Changing a nanobody against a bacterial (2,3-dihydroxybenzoyl)adenylate synthase

The target was a bacterial (2,3-dihydroxybenzoyl)adenylate synthase, possibly a single domain of it: MINRGGEKISAEEVENLVYRLPQVSQVAAVAMPDPEPGERLCVYVVPQPDAAVTLDGIRASMDEAGVSRFKLPERLIVVDELPTTKVGKIDKKALRAALAAPHR

The starting nanobody, numbered sequentially along its chain, was: QVQLVESGGGLVQAGGTLKLSCAASGSISSIVTLAWYRQAPGKQRELVASIFSESVIWYADSVKGRFTISKDNAENTLYLRMNSLKPEDTAVYYCKALFNSPSSQDNYWGQGTQVTVSS

Structure prediction before any mutation:
């Protein structure tokens, strides 16, 4: 019996792949907190100065680099800064909370 | 559509206090960031203070300890209380809201309110 049919991707793997893009200064990846079937990946990106970052651009670049389609992010939120905890680490609880609120 | 309207700017002497308000109206969705920016003459717009996901507050080093950002959820109003004002705080102050929507992320900016700090 096979417990794993496909790969699950960690937030760190996504962050490393997106960080390789020259337009990206900082990145943080979180799983979508939506309980819908099939996990969705959201990336928050702080762009390099004067750089443009789009979801399609990220997905195309990662796809061209040979990244499996299930590892590509489904959401992009471009921010000016990433939230940090009192000790200075990226606050992923805050990042996930921003995604949990109802649409509309 | 969301509309942001700043108020509370004006002329104040160094060491003084002002409280800026940013009233939000329209269809409010999931909030990612609420923030105050400023732009001094001849300079680029800079982030002053922000609230991420209604809980994580950030301040620029130049204002830390003097400025306080807060939000009134009942009135959908973002505030910036500015104490111990200095001439270098002179700028147009802008309110910004970033919302998360299913089809796009929505950035909204106010029109700005002038703050002038005299020596």
């Amino acid at each position: 019996m096979i417990n794993r049919g496909g790969e699950k991707i960690s937030a760190e793997e996504v962050e490393n792949l997106v960080y390789r893009l020259p337009q990206v200064s900082q990145v943080a990846a979180v799983a979508m907190p939506d309980p819908e079937p099939g996990e969705r990946l959201c990336v928050y990106v702080v762009p390099q100065p004067d750089a443009a970052v789009t979801l399609d651009g990220i997905r195309a670049s990662m796809d061209e680099a040979g990244v499996s389609r299930f590892k590509l992010p489904e959401r992009l939120i471009v921010v000016d800064e990433l939230p940090t905890t009192k000790v200075g680490k990226i606050d992923k609880k805050a990042l996930r909370a921003a995604l949990a609120a109802p649409h509309r | 559509q969301v509309q942001l309207v700043e108020s509370g700017g004006g002329l104040v002497q160094a060491g003084g206090t002002l409280k800026l308000s940013c009233a939000a109206s329209g269809s409010i969705s999931s909030i990612v960031t609420l923030a105050w920016y400023r732009q001094a003459p001849g300079k680029q717009r800079e982030l002053v203070a922000s609230i991420f996901s209604e809980s994580v507050i950030w301040y620029a080093d130049s204002v830390k300890g003097r400025f306080t950002i807060s939000k009134d959820n009942a009135e959908n109003t973002l505030y910036l209380r500015m104490n111990s004002l200095k001439p270098e705080d002179t700028a147009v102050y802008y309110c910004k809201a970033l919302f998360n929507s299913p089809s796009s992320q929505d950035n909204y900016w106010g029109q700005g309110t002038q703050v002038t700090v005299s020596s």

Every structure and outcome here was computed, and none was measured.

The first round made the swap S101T in the binder's CDR3, where the serine's backbone hydrogen-bonded to target R75. It was predicted to be neutral, and the starting design remained the incumbent. Threonine kept the bond, which needed no particular side chain.

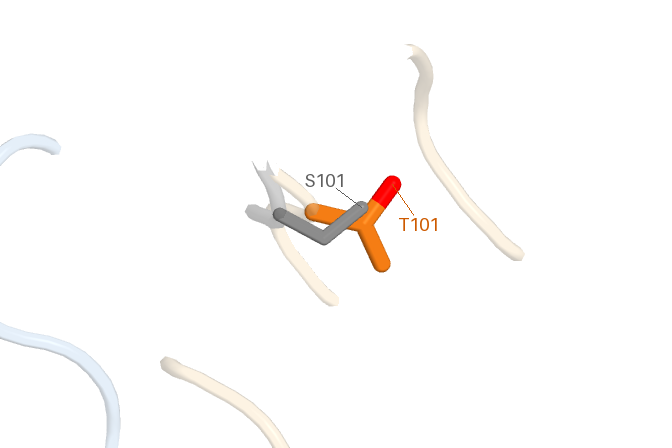
S101T, with no target residue close enough to draw; in the close-ups the old side chain is gray, the new one orange and the target blue. These views use one predicted model apiece and draw its polar contacts as dashes; the text counts only contacts that most of the models share.

Next came Q105M, also in CDR3. The glutamine lay against target I77 and hydrogen-bonded to the backbone of V78. The modelled interface deteriorated. Methionine still touched I77, but lacked the amide that had bonded to the target's strand, which probably explained the loss.

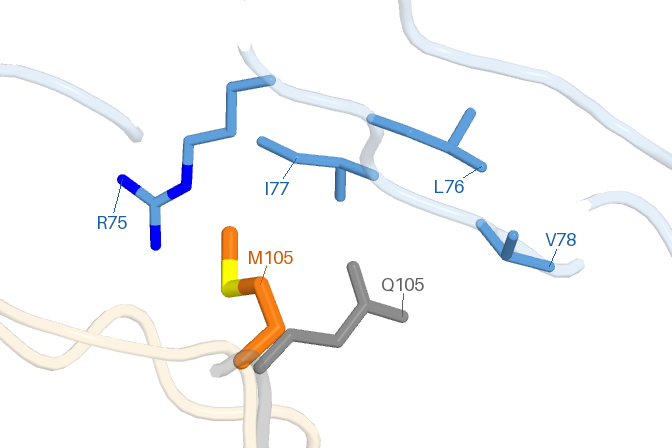
Q105M beside target R75, L76, I77 and V78.

In CDR2, S53G removed a side chain that nestled against target A94 and A98 and hydrogen-bonded to their backbones. This was predicted to be deleterious. Glycine made no lasting contact, and binder V32 also left A98. The small hydroxyl seemed to help fasten the loop to the target's helix.

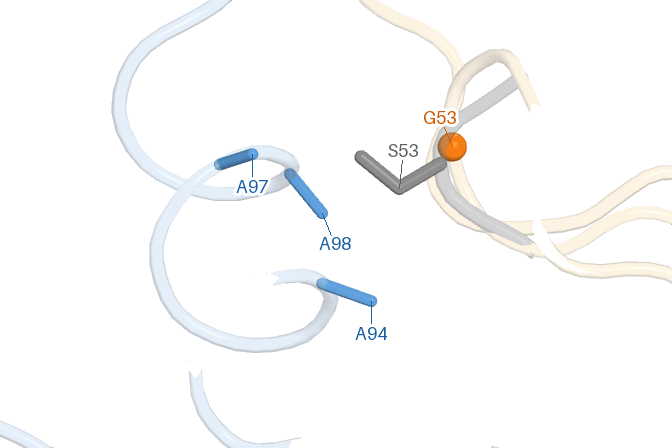
S53G with target A94, A97 and A98.

The fourth round paired S30G and T33S in CDR1. S30 hydrogen-bonded to the backbone of target A101, while T33 had no persistent contact. The pair gave a predicted gain and became the incumbent. G30 only brushed A101 and S33 made no steady contact, but binder S104 gained a backbone bond to target R75. Smaller residues may have let the loops settle, though neither swap could be credited alone.

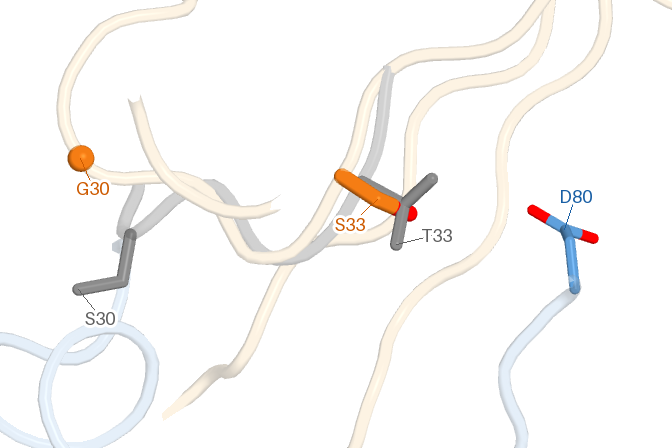
S30G and T33S near target D80, with the old binder laid onto the new pose.

L98I altered a CDR3 leucine that rested on target V79. The modelled interface improved, and the swap was kept. Isoleucine touched the same valine, so the contacts did not explain the gain; its branching nearer the backbone may have suited the site.

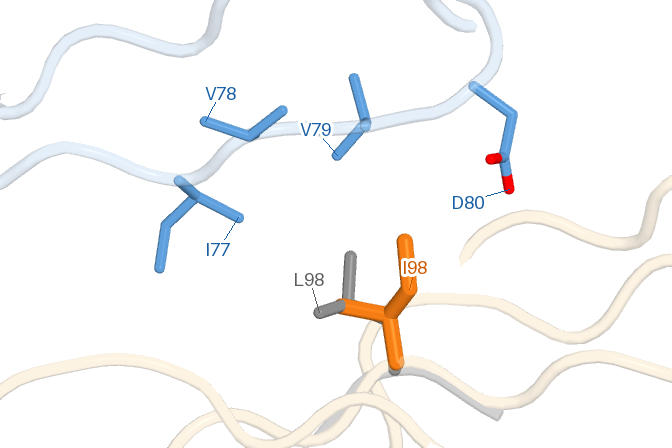
L98I alongside target I77, V78, V79 and D80.

I98R and F99S then replaced that isoleucine, on target V79, and the neighbouring phenylalanine, on target H103. The result was a large predicted loss, with no reliable binding pose. Putting a charge against valine and removing the ring from histidine could each have done harm, and the round did not separate them.

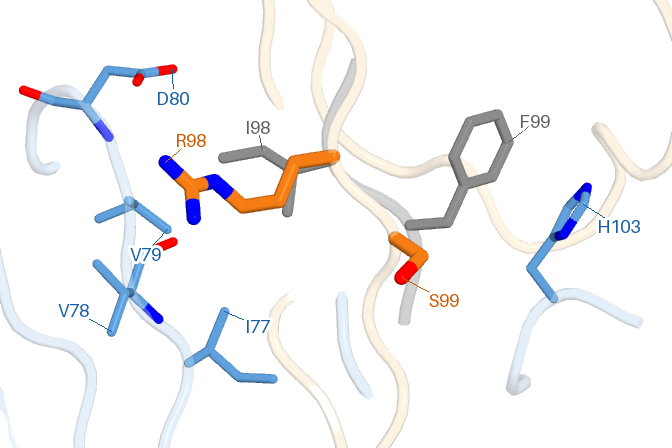
I98R and F99S laid onto the earlier pose, with target I77, V78, V79, D80 and H103.

Round seven tried F99L alone, again at the ring lying on target H103. It was predicted to be beneficial and joined the incumbent. Leucine kept that contact, while binder S29 gained hydrogen bonds to H103 and V32 reached target I77, although F52 left target A98. A smaller hydrophobic side chain plausibly gave CDR1 room to approach.

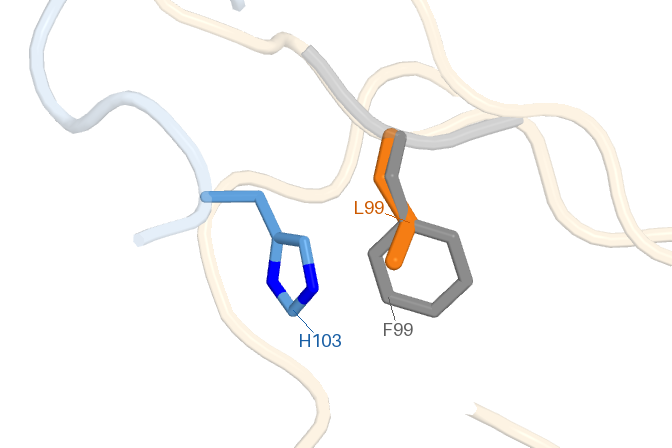
F99L next to target H103.

K96H changed the lysine at the base of CDR3, which lay against target D80 and formed a salt bridge with it. The variant was expected to be a far weaker binder, and it could not be placed with confidence. Histidine, shorter and mostly uncharged, probably could not maintain the ion pair.

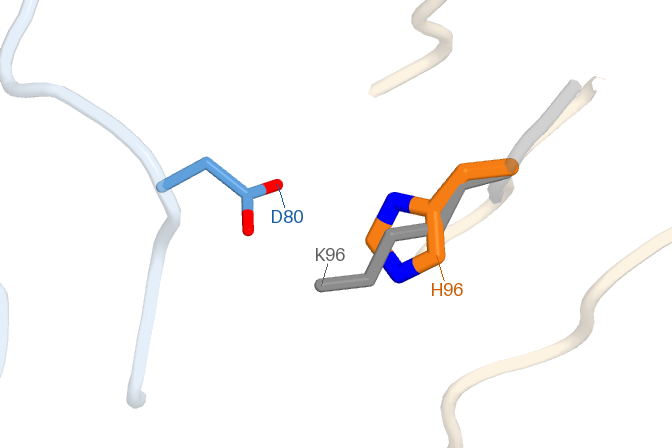
K96H laid onto the earlier pose, with target D80.

S33Q and S101L were tested together. S33 grazed target D80, and S101 made its backbone bond to R75. The pair was expected to hurt. L101 kept the bond, and Q33 packed and hydrogen-bonded with D80, but binder S53, L99 and N100 each lost a contact. The longer glutamine may have nudged the binder out of position, though the leucine could not be cleared.

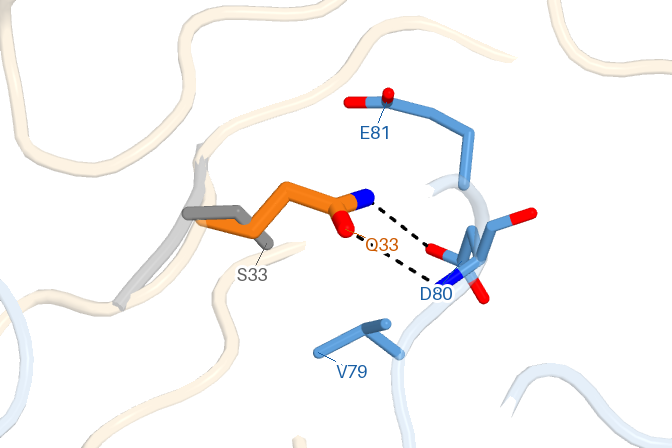
S33Q with target V79, D80 and E81.

The tenth round, F52W, enlarged a CDR2 ring seated among target Y44, V79, P83, A94 and L95. The modelled interface deteriorated sharply. Tryptophan reached A98 and hydrogen-bonded to E81, but it left A94, as did binder S53, and S29 lost its bonds to target H103. The hydrophobic patch seemed unable to take a larger ring without disturbing the surrounding contacts.

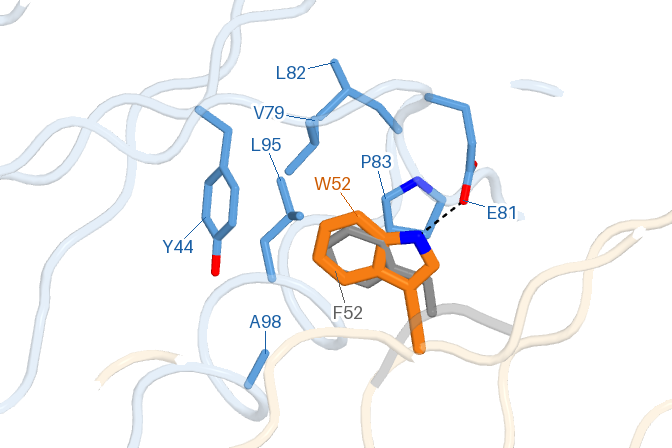
F52W among target Y44, V79, E81, L82, P83, L95 and A98.

S27T and K96P combined a swap at a CDR1 serine that skimmed target H103 with another at the lysine paired to target D80. They were predicted to be strongly deleterious, and no dependable pose emerged. Proline removed the charge and constrained the backbone, making it the likelier cause in view of K96H, though S27T was never tested alone.

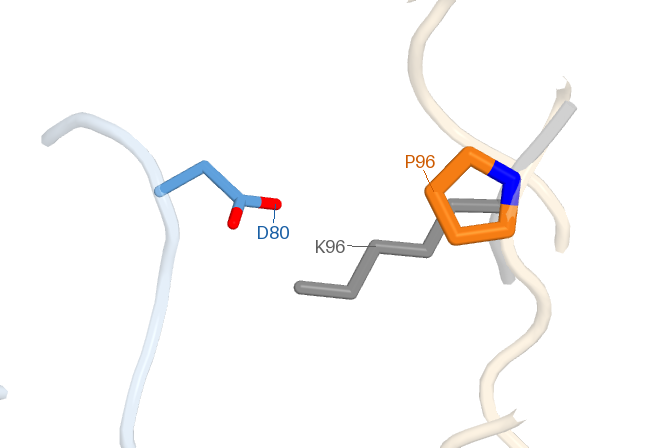
K96P laid onto the earlier pose, with target D80.

V56Q and D106Q followed. V56, in CDR2, rested on target P83, and D106, in CDR3, had only slight contact with H103. The predicted loss was large. Q56 kept P83, reached A94 and hydrogen-bonded to D91, while Q106 had no steady partner. Binder S29, F52 and S53 each gave up a contact, so the long polar side chain may have crowded CDR2, although losing the charge at 106 could also have mattered.

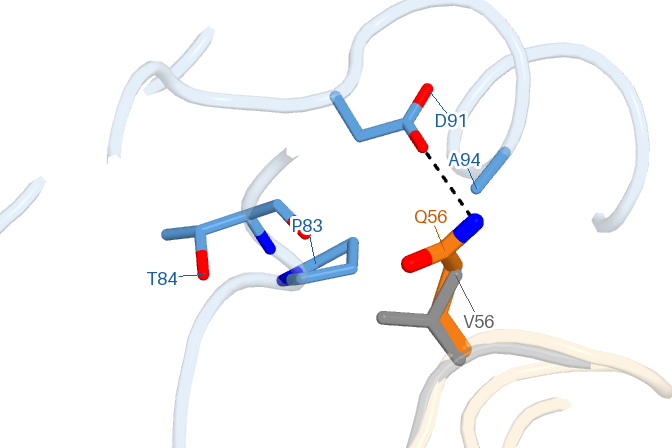
V56Q with target P83, T84, D91 and A94.

Round thirteen combined S53V and N100Q. S53 held target A94 and A98, while N100 hydrogen-bonded to target R75, L99 and H103 and packed against L99 and P102. This variant was expected to be a weaker binder. V53 merely touched A98. Q100 kept R75 and bonded to the backbone of A98 but lost the rest, and binder S29 let go of H103. Both original residues seemed well sized for their hydrogen bonds, so either swap might have been responsible.

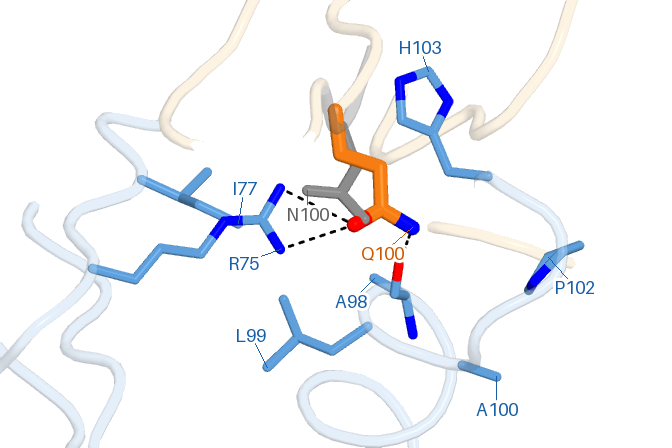
N100Q with target R75, I77, A98, L99, A100, P102 and H103.

F52R replaced the ring that lay among target Y44, V79, P83, A94 and L95. It was expected to hurt badly, and the model found no convincing pose. A flexible, charged side chain was presumably a poor match for this largely nonpolar surface.

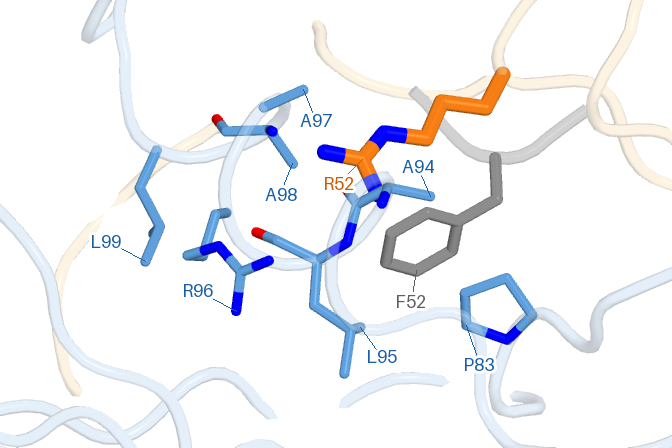
F52R laid onto the earlier pose, with target P83, A94, L95, R96, A97, A98 and L99.

S103W and Q105Y put two aromatics into CDR3. S103 brushed target R75, and Q105 lay along I77 and V78, bonding to the latter's backbone. Together they brought a predicted loss. W103 still scarcely met R75, and Y105 added packing on L76 but lost the hydrogen bond. As with Q105M, packing apparently did not replace that bond, though the tryptophan may have contributed.

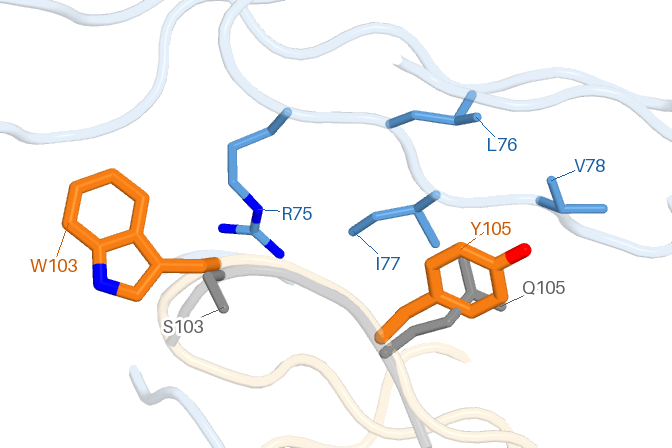
Q105Y and S103W with target R75, L76, I77 and V78.

S101K returned to the serine whose backbone bonded to target R75. The change was predicted to be neutral, and the incumbent stayed. Lysine preserved the bond, as threonine and leucine had, suggesting again that the main chain did the work here.

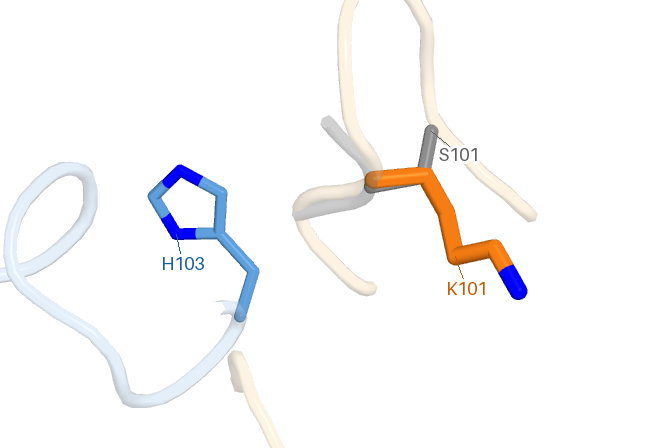
S101K near target H103.

In CDR1, V32D replaced a valine packed against target I77 and A98. It was predicted to be deleterious. The pose shifted, leaving aspartate only grazing V78. Binder S33 and A35 found target D80, but S29 lost H103 and F52 lost A94. The carboxylate probably could not tolerate the valine's nonpolar surroundings.

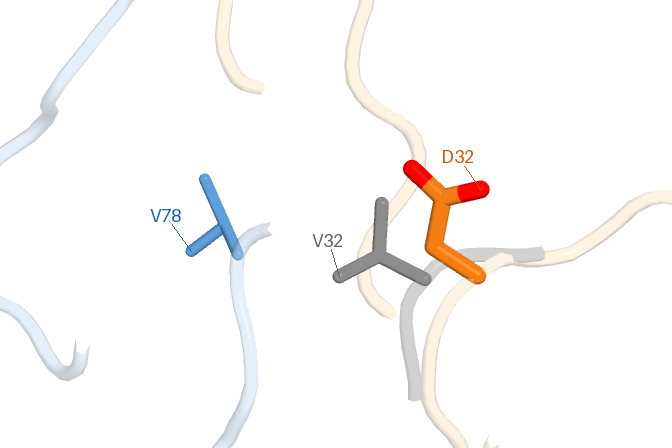
V32D near target V78, with the old binder laid onto the new pose.

S33R lengthened the serine at the edge of target D80. The modelled interface deteriorated severely, with no trustworthy pose. Although arginine offered a complementary charge, there may have been too little room for it, particularly with binder K96 already paired to that aspartate.

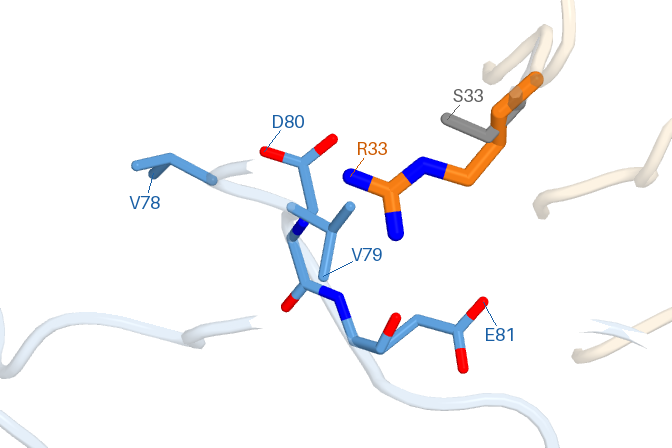
S33R laid onto the earlier pose, with target V78, V79, D80 and E81.

The best design therefore carried S30G, T33S, L98I and F99L. It had a confidently modelled interface, in which G30 made a backbone bond to target A101, and was expected to be a much stronger binder than the start.

Its sequence was: QVQLVESGGGLVQAGGTLKLSCAASGSISGIVSLAWYRQAPGKQRELVASIFSESVIWYADSVKGRFTISKDNAENTLYLRMNSLKPEDTAVYYCKAILNSPSSQDNYWGQGTQVTVSS

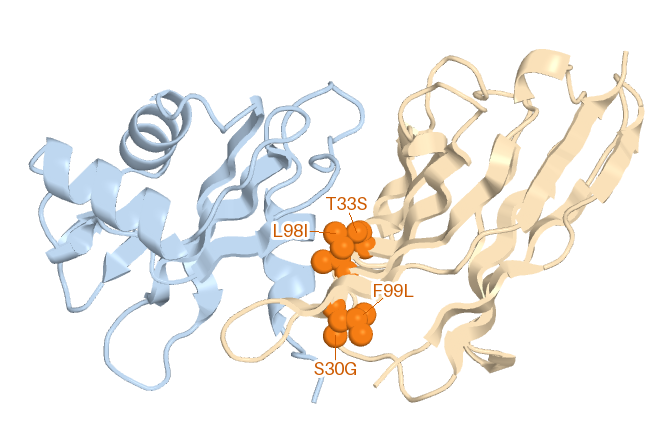
The final complex, with the target pale blue, the binder pale orange and the side chains that differ from the start as orange spheres.

The predictions favored closely fitted hydrophobic side chains: phenylalanine at binder position 52 on the target patch around Y44, P83 and L95, valine at 32 against I77 and A98, isoleucine at 98 on V79, and leucine at 99 on H103. They also favored lysine at 96 for target D80, serine at 53 for the helix backbone, and glutamine at 105 for the backbone of V78. On the weaker evidence of paired swaps, they preferred small residues at 30 and 33, valine at 56, and asparagine at 100 to link target R75 with the chain's tail. Position 101, bonding through its backbone, tolerated both threonine and lysine.

The predictions argued against charges on the nonpolar patches, extra bulk at 33 or 52, and giving up the salt bridge or the bonds to the target's backbone. New hydrogen bonds brought no predicted benefit when established contacts were lost along with them.